Side-chain swaps in a nanobody directed at a DUF1507 family protein

The target is a DUF1507 family protein with the sequence: MNDLQNIIAKDVLLEDANKISRLIESQKHLCVTCPAFEEVIDTQMFGFSKKIEFAVTMKMIKEEEGHLMLSELEKHLNDLMNDAFEEMN

The starting nanobody, numbered sequentially rather than by an antibody scheme, is: DVQLVESGGGLVQAGGSLRLSCAASGFTFSSSIMYWGRQAPGKGREWVSGITKEGLFTAYASSVKGRFTISRDNAKNTLYLQMNNLKPEDTALYYCAKSDSSGGLRSFYWGQGTQVTVSS

Backbone model:
């Protein structure tokens, strides 16, 4: 595994995770329980998972690191959803 | 000029804790994803942890997950690494870093580092 390629891959993935988080945060006030909002989250998570899969396949990051990043983003987005739902009530 | 200045390193017994700081200047800190890396003697640099611009998302190497916590204070332009349950294997020179993607290719700025030594 190339140390520079590993660092670059993680930089790209963290930048994407940040963009996804900001997108969801900016739109949660529109309709947190709408099917369209859930579809946006699902679409973003699918795209991110494919970037993780690519980085692991290319041996830029380890499989366990990719799984950890995906799991942490999923947990973060679920927390944003739960917070928005509680504010509605 | 980009400057990254680490501090807080030292000698600590296994199981102990240290908190590293990285003072940043010469760029817009709040607009940068920040990293901690380390280099043990005779080895290449190892990515340790990263944190997004507002601190909303963090990531860790599997070897430190659950023991290290990255954080940032954008008002003070400072990056932190809380290191708990330290092991002799954590002995290394610890660096903070930022990326620069100007010109279409990513490059990184690294500080000079702060030494952490964990005795058994």
């Amino acid at each position: 595994m190339n140390d520079l390629q590993n660092i670059i891959a993680k930089d790209v993935l963290l930048e994407d995770a940040n963009k996804i988080s900001r997108l969801i945060e900016s739109q949660k006030h529109l309709c947190v329980t709408c099917p369209a909002f859930e579809e946006v989250i699902d679409t973003q998570m699918f795209g991110f998972s494919k970037k993780i899969e690519f980085a692991v396949t290319m041996k830029m990051i380890k499989e366990e690191e990719g799984h950890l990043m995906l799991s942490e983003l999923e947990k973060h987005l679920n927390d944003l959803m739960n917070d928005a739902f509680e504010e509605m009530n | 000029d980009v400057q990254l200045v680490e501090s807080g390193g030292g000698l600590v017994q296994a199981g102990g804790s240290l908190r590293l700081s990285c003072a940043a200047s010469g760029f817009t800190f709040s607009s940068s994803i920040m990293y901690w890396g380390r280099q043990a003697p005779g080895k290449g640099r190892e990515w340790v942890s990263g944190i997004t611009k507002e601190g909303l998302f963090t990531a860790y190497a599997s070897s430190v997950k659950g023991r290290f916590t990255i954080s940032r204070d954008n008002a003070k332009n400072t990056l932190y690494l809380q290191m708990n349950n330290l092991k002799p294997e954590d002995t290394a020179l610890y660096y903070c870093a930022k990326s620069d993607s100007s010109g279409g290719l990513r490059s990184f700025y690294w500080g000079q580092g702060t030494q952490v030594t964990v005795s058994s």

All structures and binding outcomes described here are computed predictions, not measurements.

The Arg106Lys/Phe108Met variant is predicted to associate with the target far less readily than the starting design. In the binder's CDR3, Arg106 originally forms salt bridges with target Asp11 and Glu15 and lies against Ile8, while Phe108 covers target Leu4, Ile7, Ile8 and Asp11. The variant cannot be placed reliably on the target. Lysine keeps the charge and methionine the hydrophobicity, so side-chain shape probably matters here too.

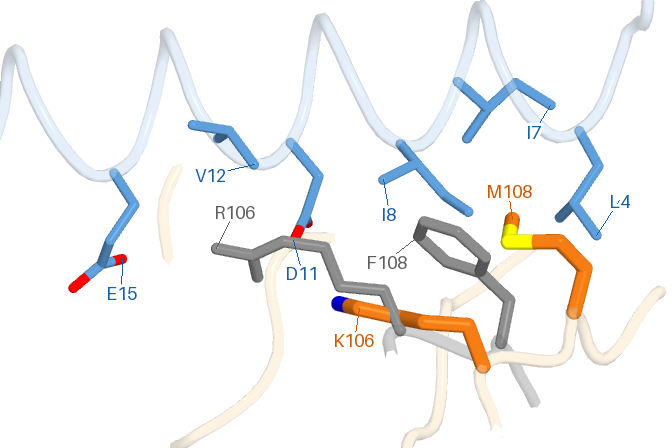
Arg106Lys/Phe108Met, with old side chains in gray, new ones in orange, and target Leu4, Ile7, Ile8, Asp11, Val12 and Glu15 in blue. In every panel, a dashed line is a polar contact in that particular model; only those that persist from model to model count as bonds in the text.

If Phe57Tyr/Ala59Ser is introduced into the starting design, binding is expected to weaken greatly. In CDR2, Phe57 rests against target Leu14, Ala17, Glu72 and Leu73, and Ala59 against target Met69. Each swap adds a hydroxyl at a mostly nonpolar surface, where it may shed water without finding a hydrogen-bond partner. No dependable binding mode emerges, and the two effects cannot be separated.

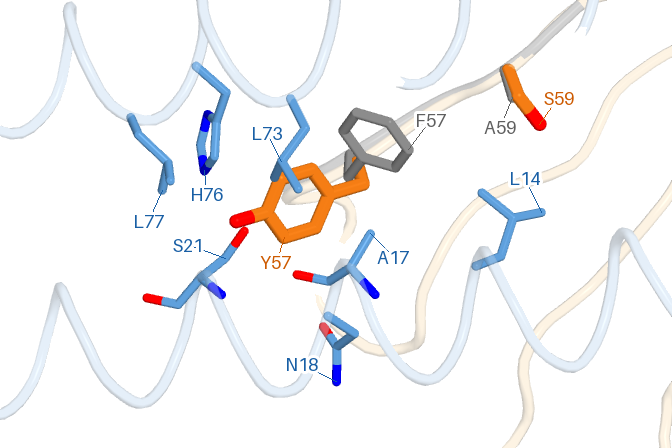
Phe57Tyr/Ala59Ser overlaid on the earlier design's pose, with target Leu14, Ala17, Asn18, Ser21, Leu73, His76 and Leu77.

Leu56Gly leaves the modelled binder about as sticky toward the target as before. Leu56 in CDR2 only grazes target His76, and the glycine makes a backbone hydrogen bond to the same residue. The leucine side chain seems to contribute little at this stage, or else the new bond offsets its removal. The swap is not kept.

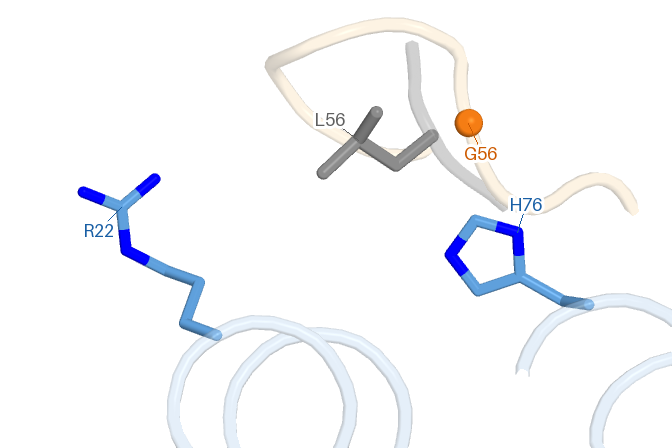
Leu56Gly beside target Arg22 and His76.

For the Ala59Ile variant, predicted affinity roughly matches that of the running best. The larger CDR2 side chain retains alanine's contact with target Met69 and also reaches Leu14, but binder Ser62 in the framework stops packing against target Glu64. The gain and loss may cancel, and the starting design remains the running best.

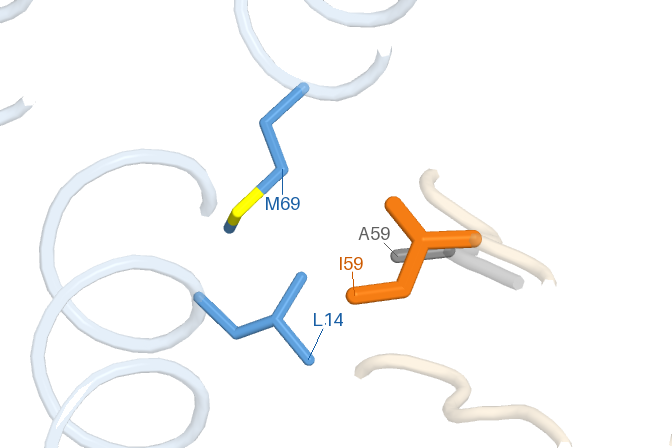
Ala59Ile beside target Leu14 and Met69.

After Ser99Asn/Arg106Asn, the computed affinity for the target is much lower. Both original CDR3 residues engage target Asp11, Ser99 through a hydrogen bond and Arg106 through a salt bridge, and the arginine also pairs with target Glu15. The variant's position on the target is uncertain. Asparagine is neutral and much shorter than arginine, so lost charge pairing is a plausible cause, although extra bulk at binder position 99 could contribute.

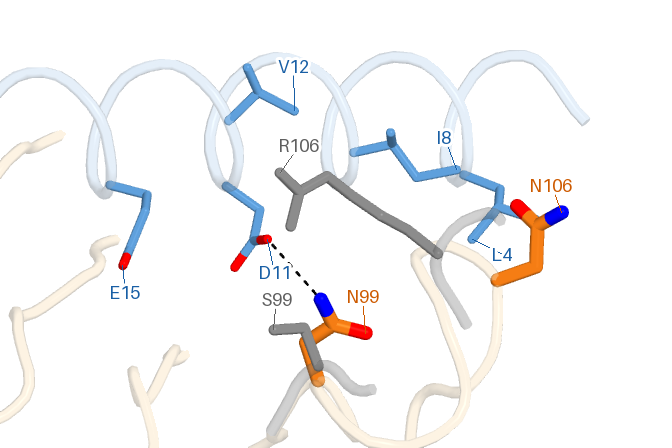
Ser99Asn/Arg106Asn with target Leu4, Ile8, Asp11, Val12 and Glu15.

With Phe108Met alone, the binder is predicted to associate less readily than the running best, and its placement is unreliable. This isolates the CDR3 ring that covers target Leu4, Ile7, Ile8 and Asp11, and suggests that a flexible chain is a poor substitute for a broad, rigid face. The loss is smaller than with Arg106Lys/Phe108Met, implying that the lysine carries a cost of its own in that pair.

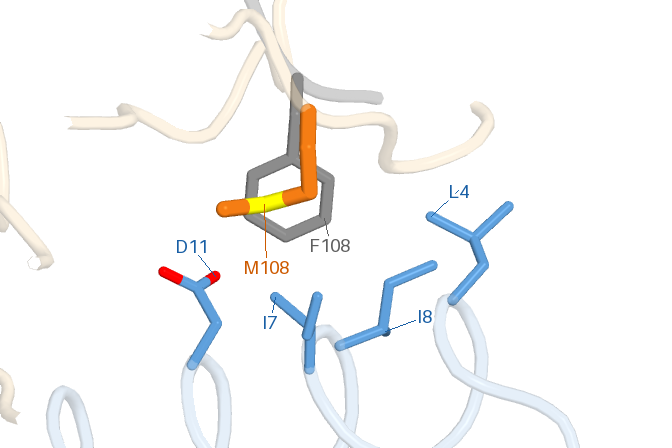
Phe108Met with target Leu4, Ile7, Ile8 and Asp11.

If the binder receives Arg106Lys/Phe108Tyr, binding is expected to weaken. Tyrosine preserves the ring but brings a hydroxyl toward target Leu4, Ile7 and Ile8, while lysine lacks the forked guanidinium group that links target Asp11 and Glu15. The new contacts cannot be assigned with confidence. Because the drop is milder than with Arg106Lys/Phe108Met, an aromatic ring appears to suit binder position 108 better than methionine does.

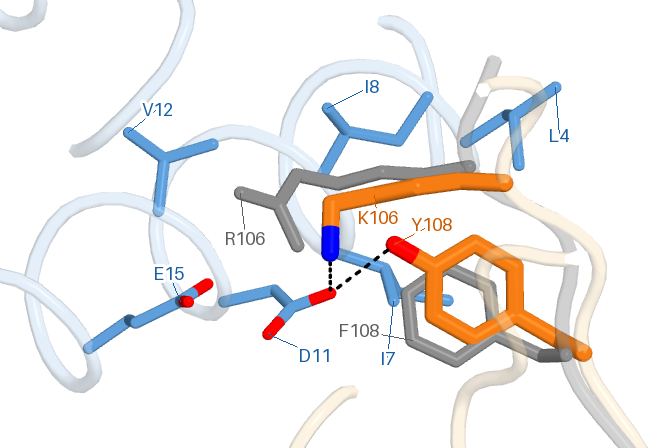
Arg106Lys/Phe108Tyr with target Leu4, Ile7, Ile8, Asp11, Val12 and Glu15.

Phe108Leu renders the binder less sticky in the prediction, with no well-defined bound arrangement. Leucine is chemically compatible with target Leu4, Ile7 and Ile8, but it is smaller than phenylalanine and is not flat. Taken with the methionine result, this suggests that hydrophobicity alone is insufficient at this CDR3 position.

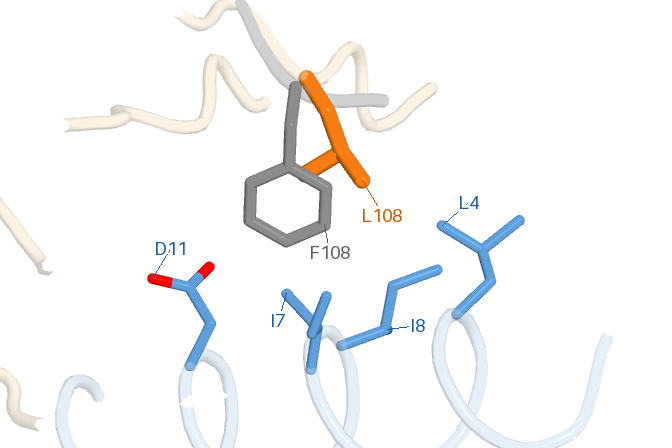
Phe108Leu with target Leu4, Ile7, Ile8 and Asp11.

The Ser99Ile/Arg106Thr variant has sharply decreased predicted affinity relative to the running best. Isoleucine cannot reproduce the serine side chain's hydrogen bonding at target Asp11, and threonine cannot form the arginine's salt bridges to target Asp11 and Glu15. No trustworthy complex results. As with the double asparagine variant, the likely problem is that these carboxylates lose their CDR3 partners.

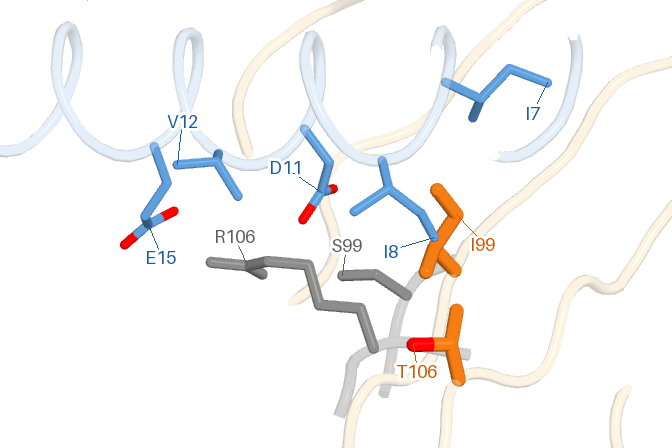
Ser99Ile/Arg106Thr with target Ile7, Ile8, Asp11, Val12 and Glu15.

After Ile33Gln, the predicted affinity for the target is higher. Ile33 in CDR1 simply leans on target Leu14 and Glu15. Glutamine keeps those contacts and adds hydrogen bonds to the target's Asp11 side chain and to the backbone of Asp11 and Glu15. Binder Thr52 also gains contact with target Leu14. Glutamine probably suits this mixed surface because its methylene groups pack while its amide reaches polar atoms. This variant becomes the running best.

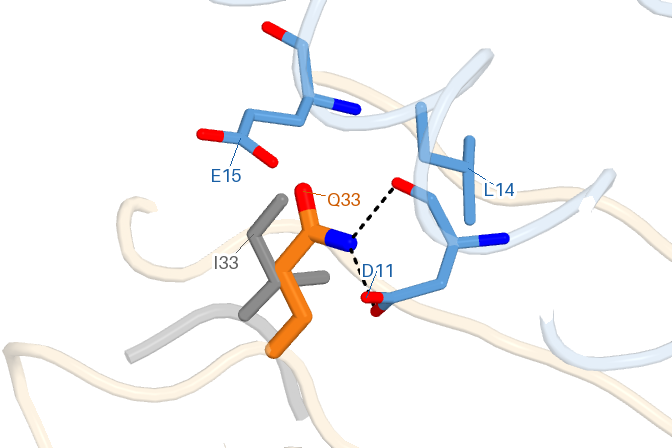
Ile33Gln with target Asp11, Leu14 and Glu15.

The Gln33Asn/Leu56Ser variant is modelled to associate less readily than the new running best. Asn33, a methylene shorter, still touches target Leu14 but loses the hydrogen bonds to Asp11 and Glu15. Binder Ser56, like the leucine before it, only brushes target Asn18 and His76. A new backbone hydrogen bond between framework Arg45 and target Asp3 does not make up the difference. The contacts point to the shortened amide, although that swap is not tested alone.

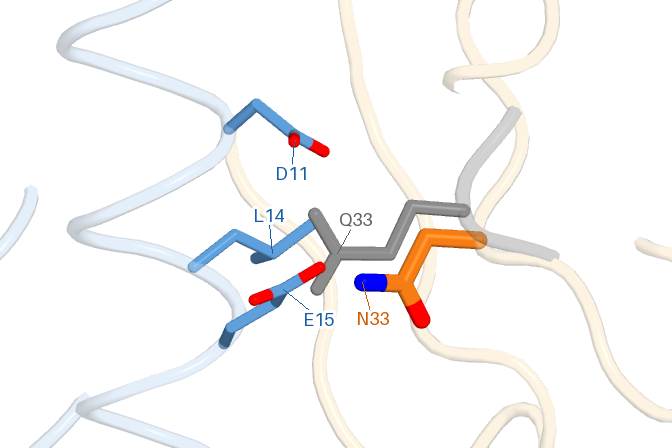
The Gln33Asn swap with target Asp11, Leu14 and Glu15.

If Thr52Ile is introduced, binding to the target is predicted to weaken severely. Thr52 in CDR2 sits against nonpolar Leu14 and polar Asn18 of the target, a setting that fits its methyl and hydroxyl groups. Isoleucine is larger and has no hydroxyl, so crowding or lost polarity may be responsible. The modelled complex is too uncertain to distinguish them.

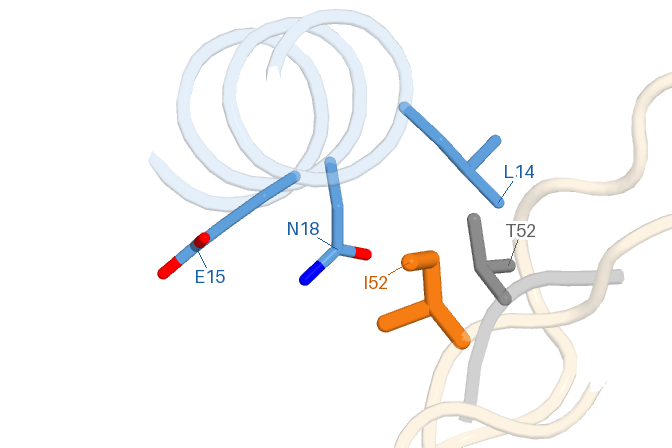
Thr52Ile with target Leu14, Glu15 and Asn18.

Thr52Arg/Arg106Tyr is expected to make the binder far less sticky toward the target. A long, charged side chain replaces the compact threonine beside target Leu14 and Asn18. Meanwhile, CDR3 loses the arginine that lies along target Ile8, Asp11 and Val12 and pairs with Asp11 and Glu15. Either change could explain why the variant finds no convincing orientation.

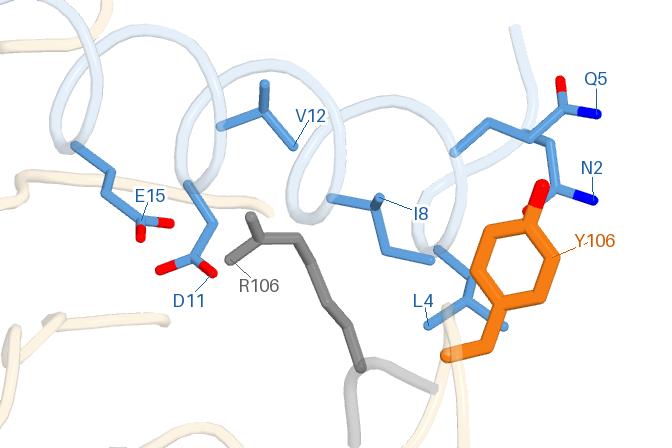
The Arg106Tyr swap overlaid on the earlier design's pose, with target Asn2, Leu4, Gln5, Ile8, Asp11, Val12 and Glu15.

For the Ala59Lys variant, computed affinity is greatly decreased relative to the running best, and the binding geometry is unresolved. Binder Ala59 faces the hydrophobic side chain of target Met69. Isoleucine is tolerated here in the starting design, so lysine's charge or length is a likelier cause than added bulk as such.

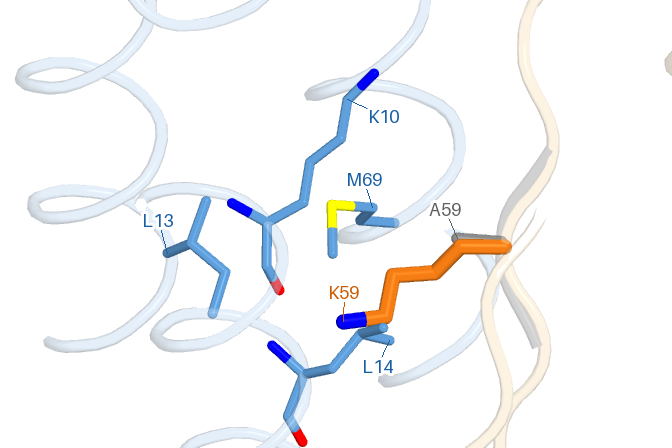
Ala59Lys overlaid on the earlier design's pose, with target Lys10, Leu13, Leu14 and Met69.

After Tyr35Phe/Ser101Arg, the predicted affinity is much higher. In CDR1, Tyr35 hydrogen-bonds to target Asp11 and contacts Asp11 and Leu14, whereas Phe35 settles against target Ile7. In CDR3, Ser101 has no consistent partner, whereas Arg101 forms a salt bridge with target Glu15, despite the nearby positive charge of target Lys19. Elsewhere, binder Leu56 now rests on target His76, and binder Ser62 gains hydrogen bonds to target Lys62 and Glu65, the latter through the backbone. Contacts of binder Phe57 with target Glu72 and binder Arg106 with target Ile8 disappear. The added charge pair and the nonpolar ring contact may both help, but neither swap is isolated. Both join Gln33 in the running best.

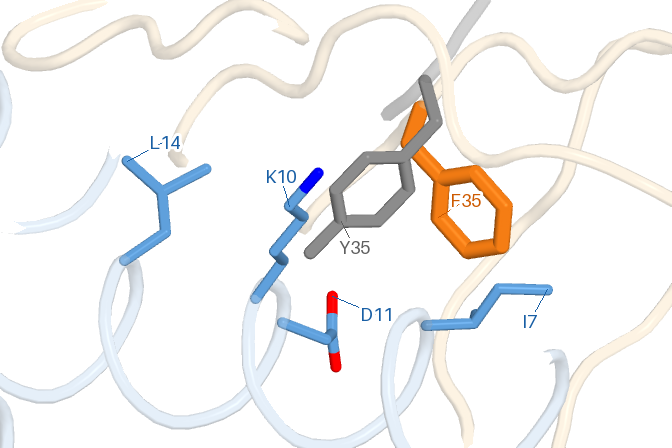
The Tyr35Phe swap with target Ile7, Lys10, Asp11 and Leu14.

The Gln33Asn/Arg101Ala variant is predicted to associate less readily than this running best. Asn33 gives up glutamine's hydrogen bonds to target Asp11 and Glu15 and its packing against Leu14, keeping only a glancing contact with Glu15. Binder Ala101 makes no lasting contact in place of the salt bridge. Both swaps withdraw partners from target Glu15, and they may share responsibility.

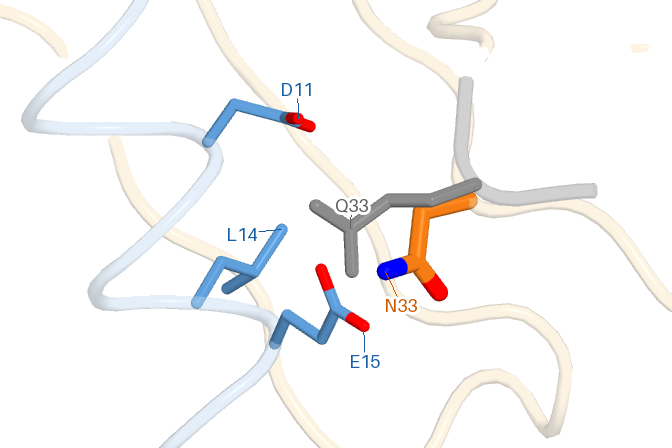
The Gln33Asn swap beside target Asp11, Leu14 and Glu15.

If Thr52Gln/Ser99Asp is introduced, binding is expected to become far weaker. Aspartate puts a negative charge where the CDR3 serine hydrogen-bonds to target Asp11, which probably causes repulsion. Glutamine, although polar, may be too large for the threonine's place against target Leu14 and Asn18. Both explanations are tentative, since the variant has no reliable bound structure.

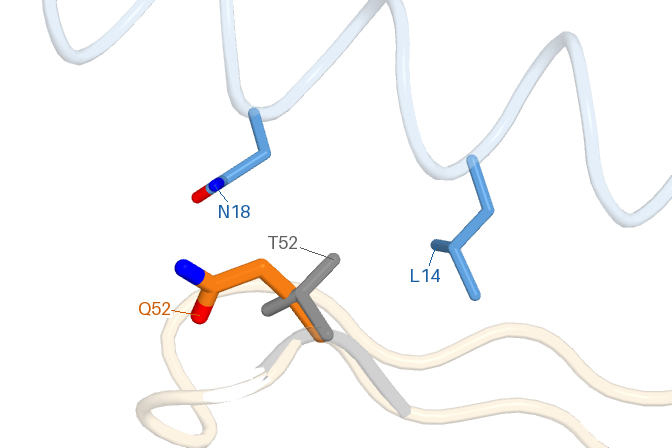
The Thr52Gln swap overlaid on the earlier design's pose, with target Leu14 and Asn18.

Gln33Ile/Arg101Ala renders the modelled binder less sticky toward the target. Ile33 retains packing against target Leu14 and Glu15 without glutamine's hydrogen bonds, and Ala101 forfeits the salt bridge to target Glu15. The CDR2 contacts also shift: binder Phe57 trades target Asn18 for Leu14 and Glu72, binder Leu56 leaves target His76, and binder Glu54 loses its salt bridge to target Arg22. The added packing apparently cannot replace the lost polar interactions.

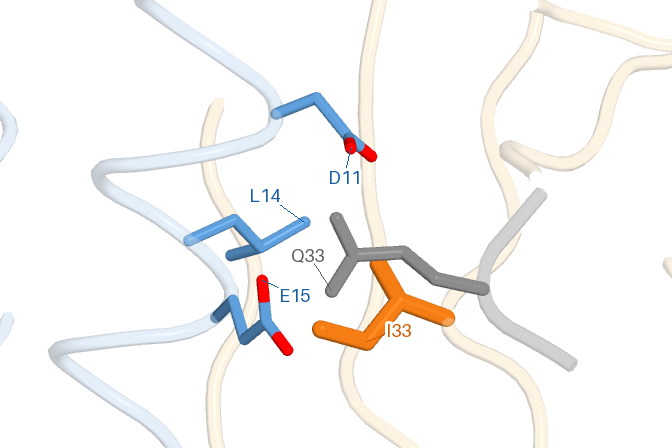
The Gln33Ile swap with target Asp11, Leu14 and Glu15.

The Glu54Trp variant shows a large decrease in predicted affinity relative to the running best. Glu54 in CDR2 hydrogen-bonds to target Asn18 and forms a salt bridge with target Arg22. Tryptophan is bulky and uncharged, and with it the binder cannot be positioned with any certainty. This polar part of the target seems to prefer a carboxylate, although crowding by the indole ring is also possible.

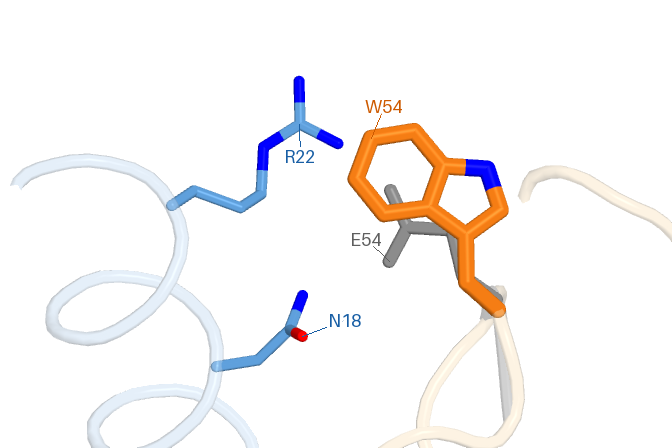
Glu54Trp overlaid on the earlier design's pose, with target Asn18 and Arg22.

The best design overall carries Ile33Gln/Tyr35Phe/Ser101Arg, has a confidently modelled interface, and is predicted to bind far better than the starting design. Its sequence is: DVQLVESGGGLVQAGGSLRLSCAASGFTFSSSQMFWGRQAPGKGREWVSGITKEGLFTAYASSVKGRFTISRDNAKNTLYLQMNNLKPEDTALYYCAKSDRSGGLRSFYWGQGTQVTVSS

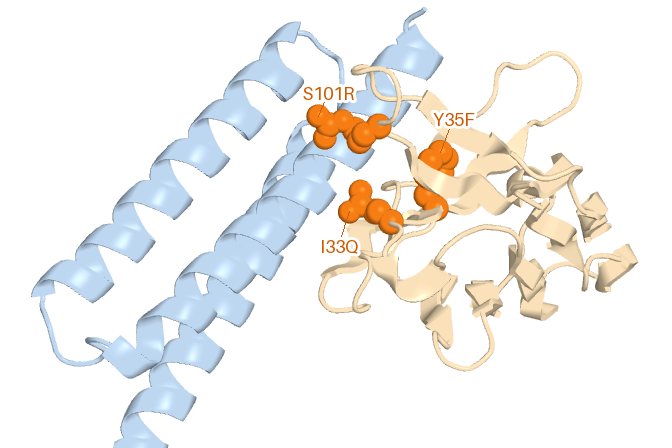
The whole final complex, with the target in pale blue, the binder in pale orange, and the Ile33Gln/Tyr35Phe/Ser101Arg side chains as orange spheres.

The predictions favor a binder that surrounds Asp11 and Glu15, on the target's helical face, with hydrogen-bond donors and positive charge. On the binder, this means a glutamine at 33 that is long enough to reach the target backbone, a small hydroxyl at 99, and arginines at 101 and 106. The adjacent hydrophobic patch around target Ile7 and Ile8 is best served by aromatic rings, with binder Phe108 joined at target Ile7 by Phe35 and the framework residues Trp47 and Trp110. Single swaps support the choices at binder positions 33 and 108, whereas the evidence for 35, 99, 101 and 106 comes from paired swaps.

In CDR2, the predictions favor a compact threonine at 52, an acidic residue at 54 facing target Arg22, and, less certainly, phenylalanine at 57 against target Ala17 and Leu73. Binder positions 56 and 59 allow some latitude, accepting glycine and isoleucine respectively in the starting design. The changes to avoid are enlarging binder position 52, shortening Gln33, replacing the ring at 108 with a nonaromatic side chain, placing lysine at 59 or tryptophan at 54, and stripping CDR3 of the donors and charges that face the target's carboxylates.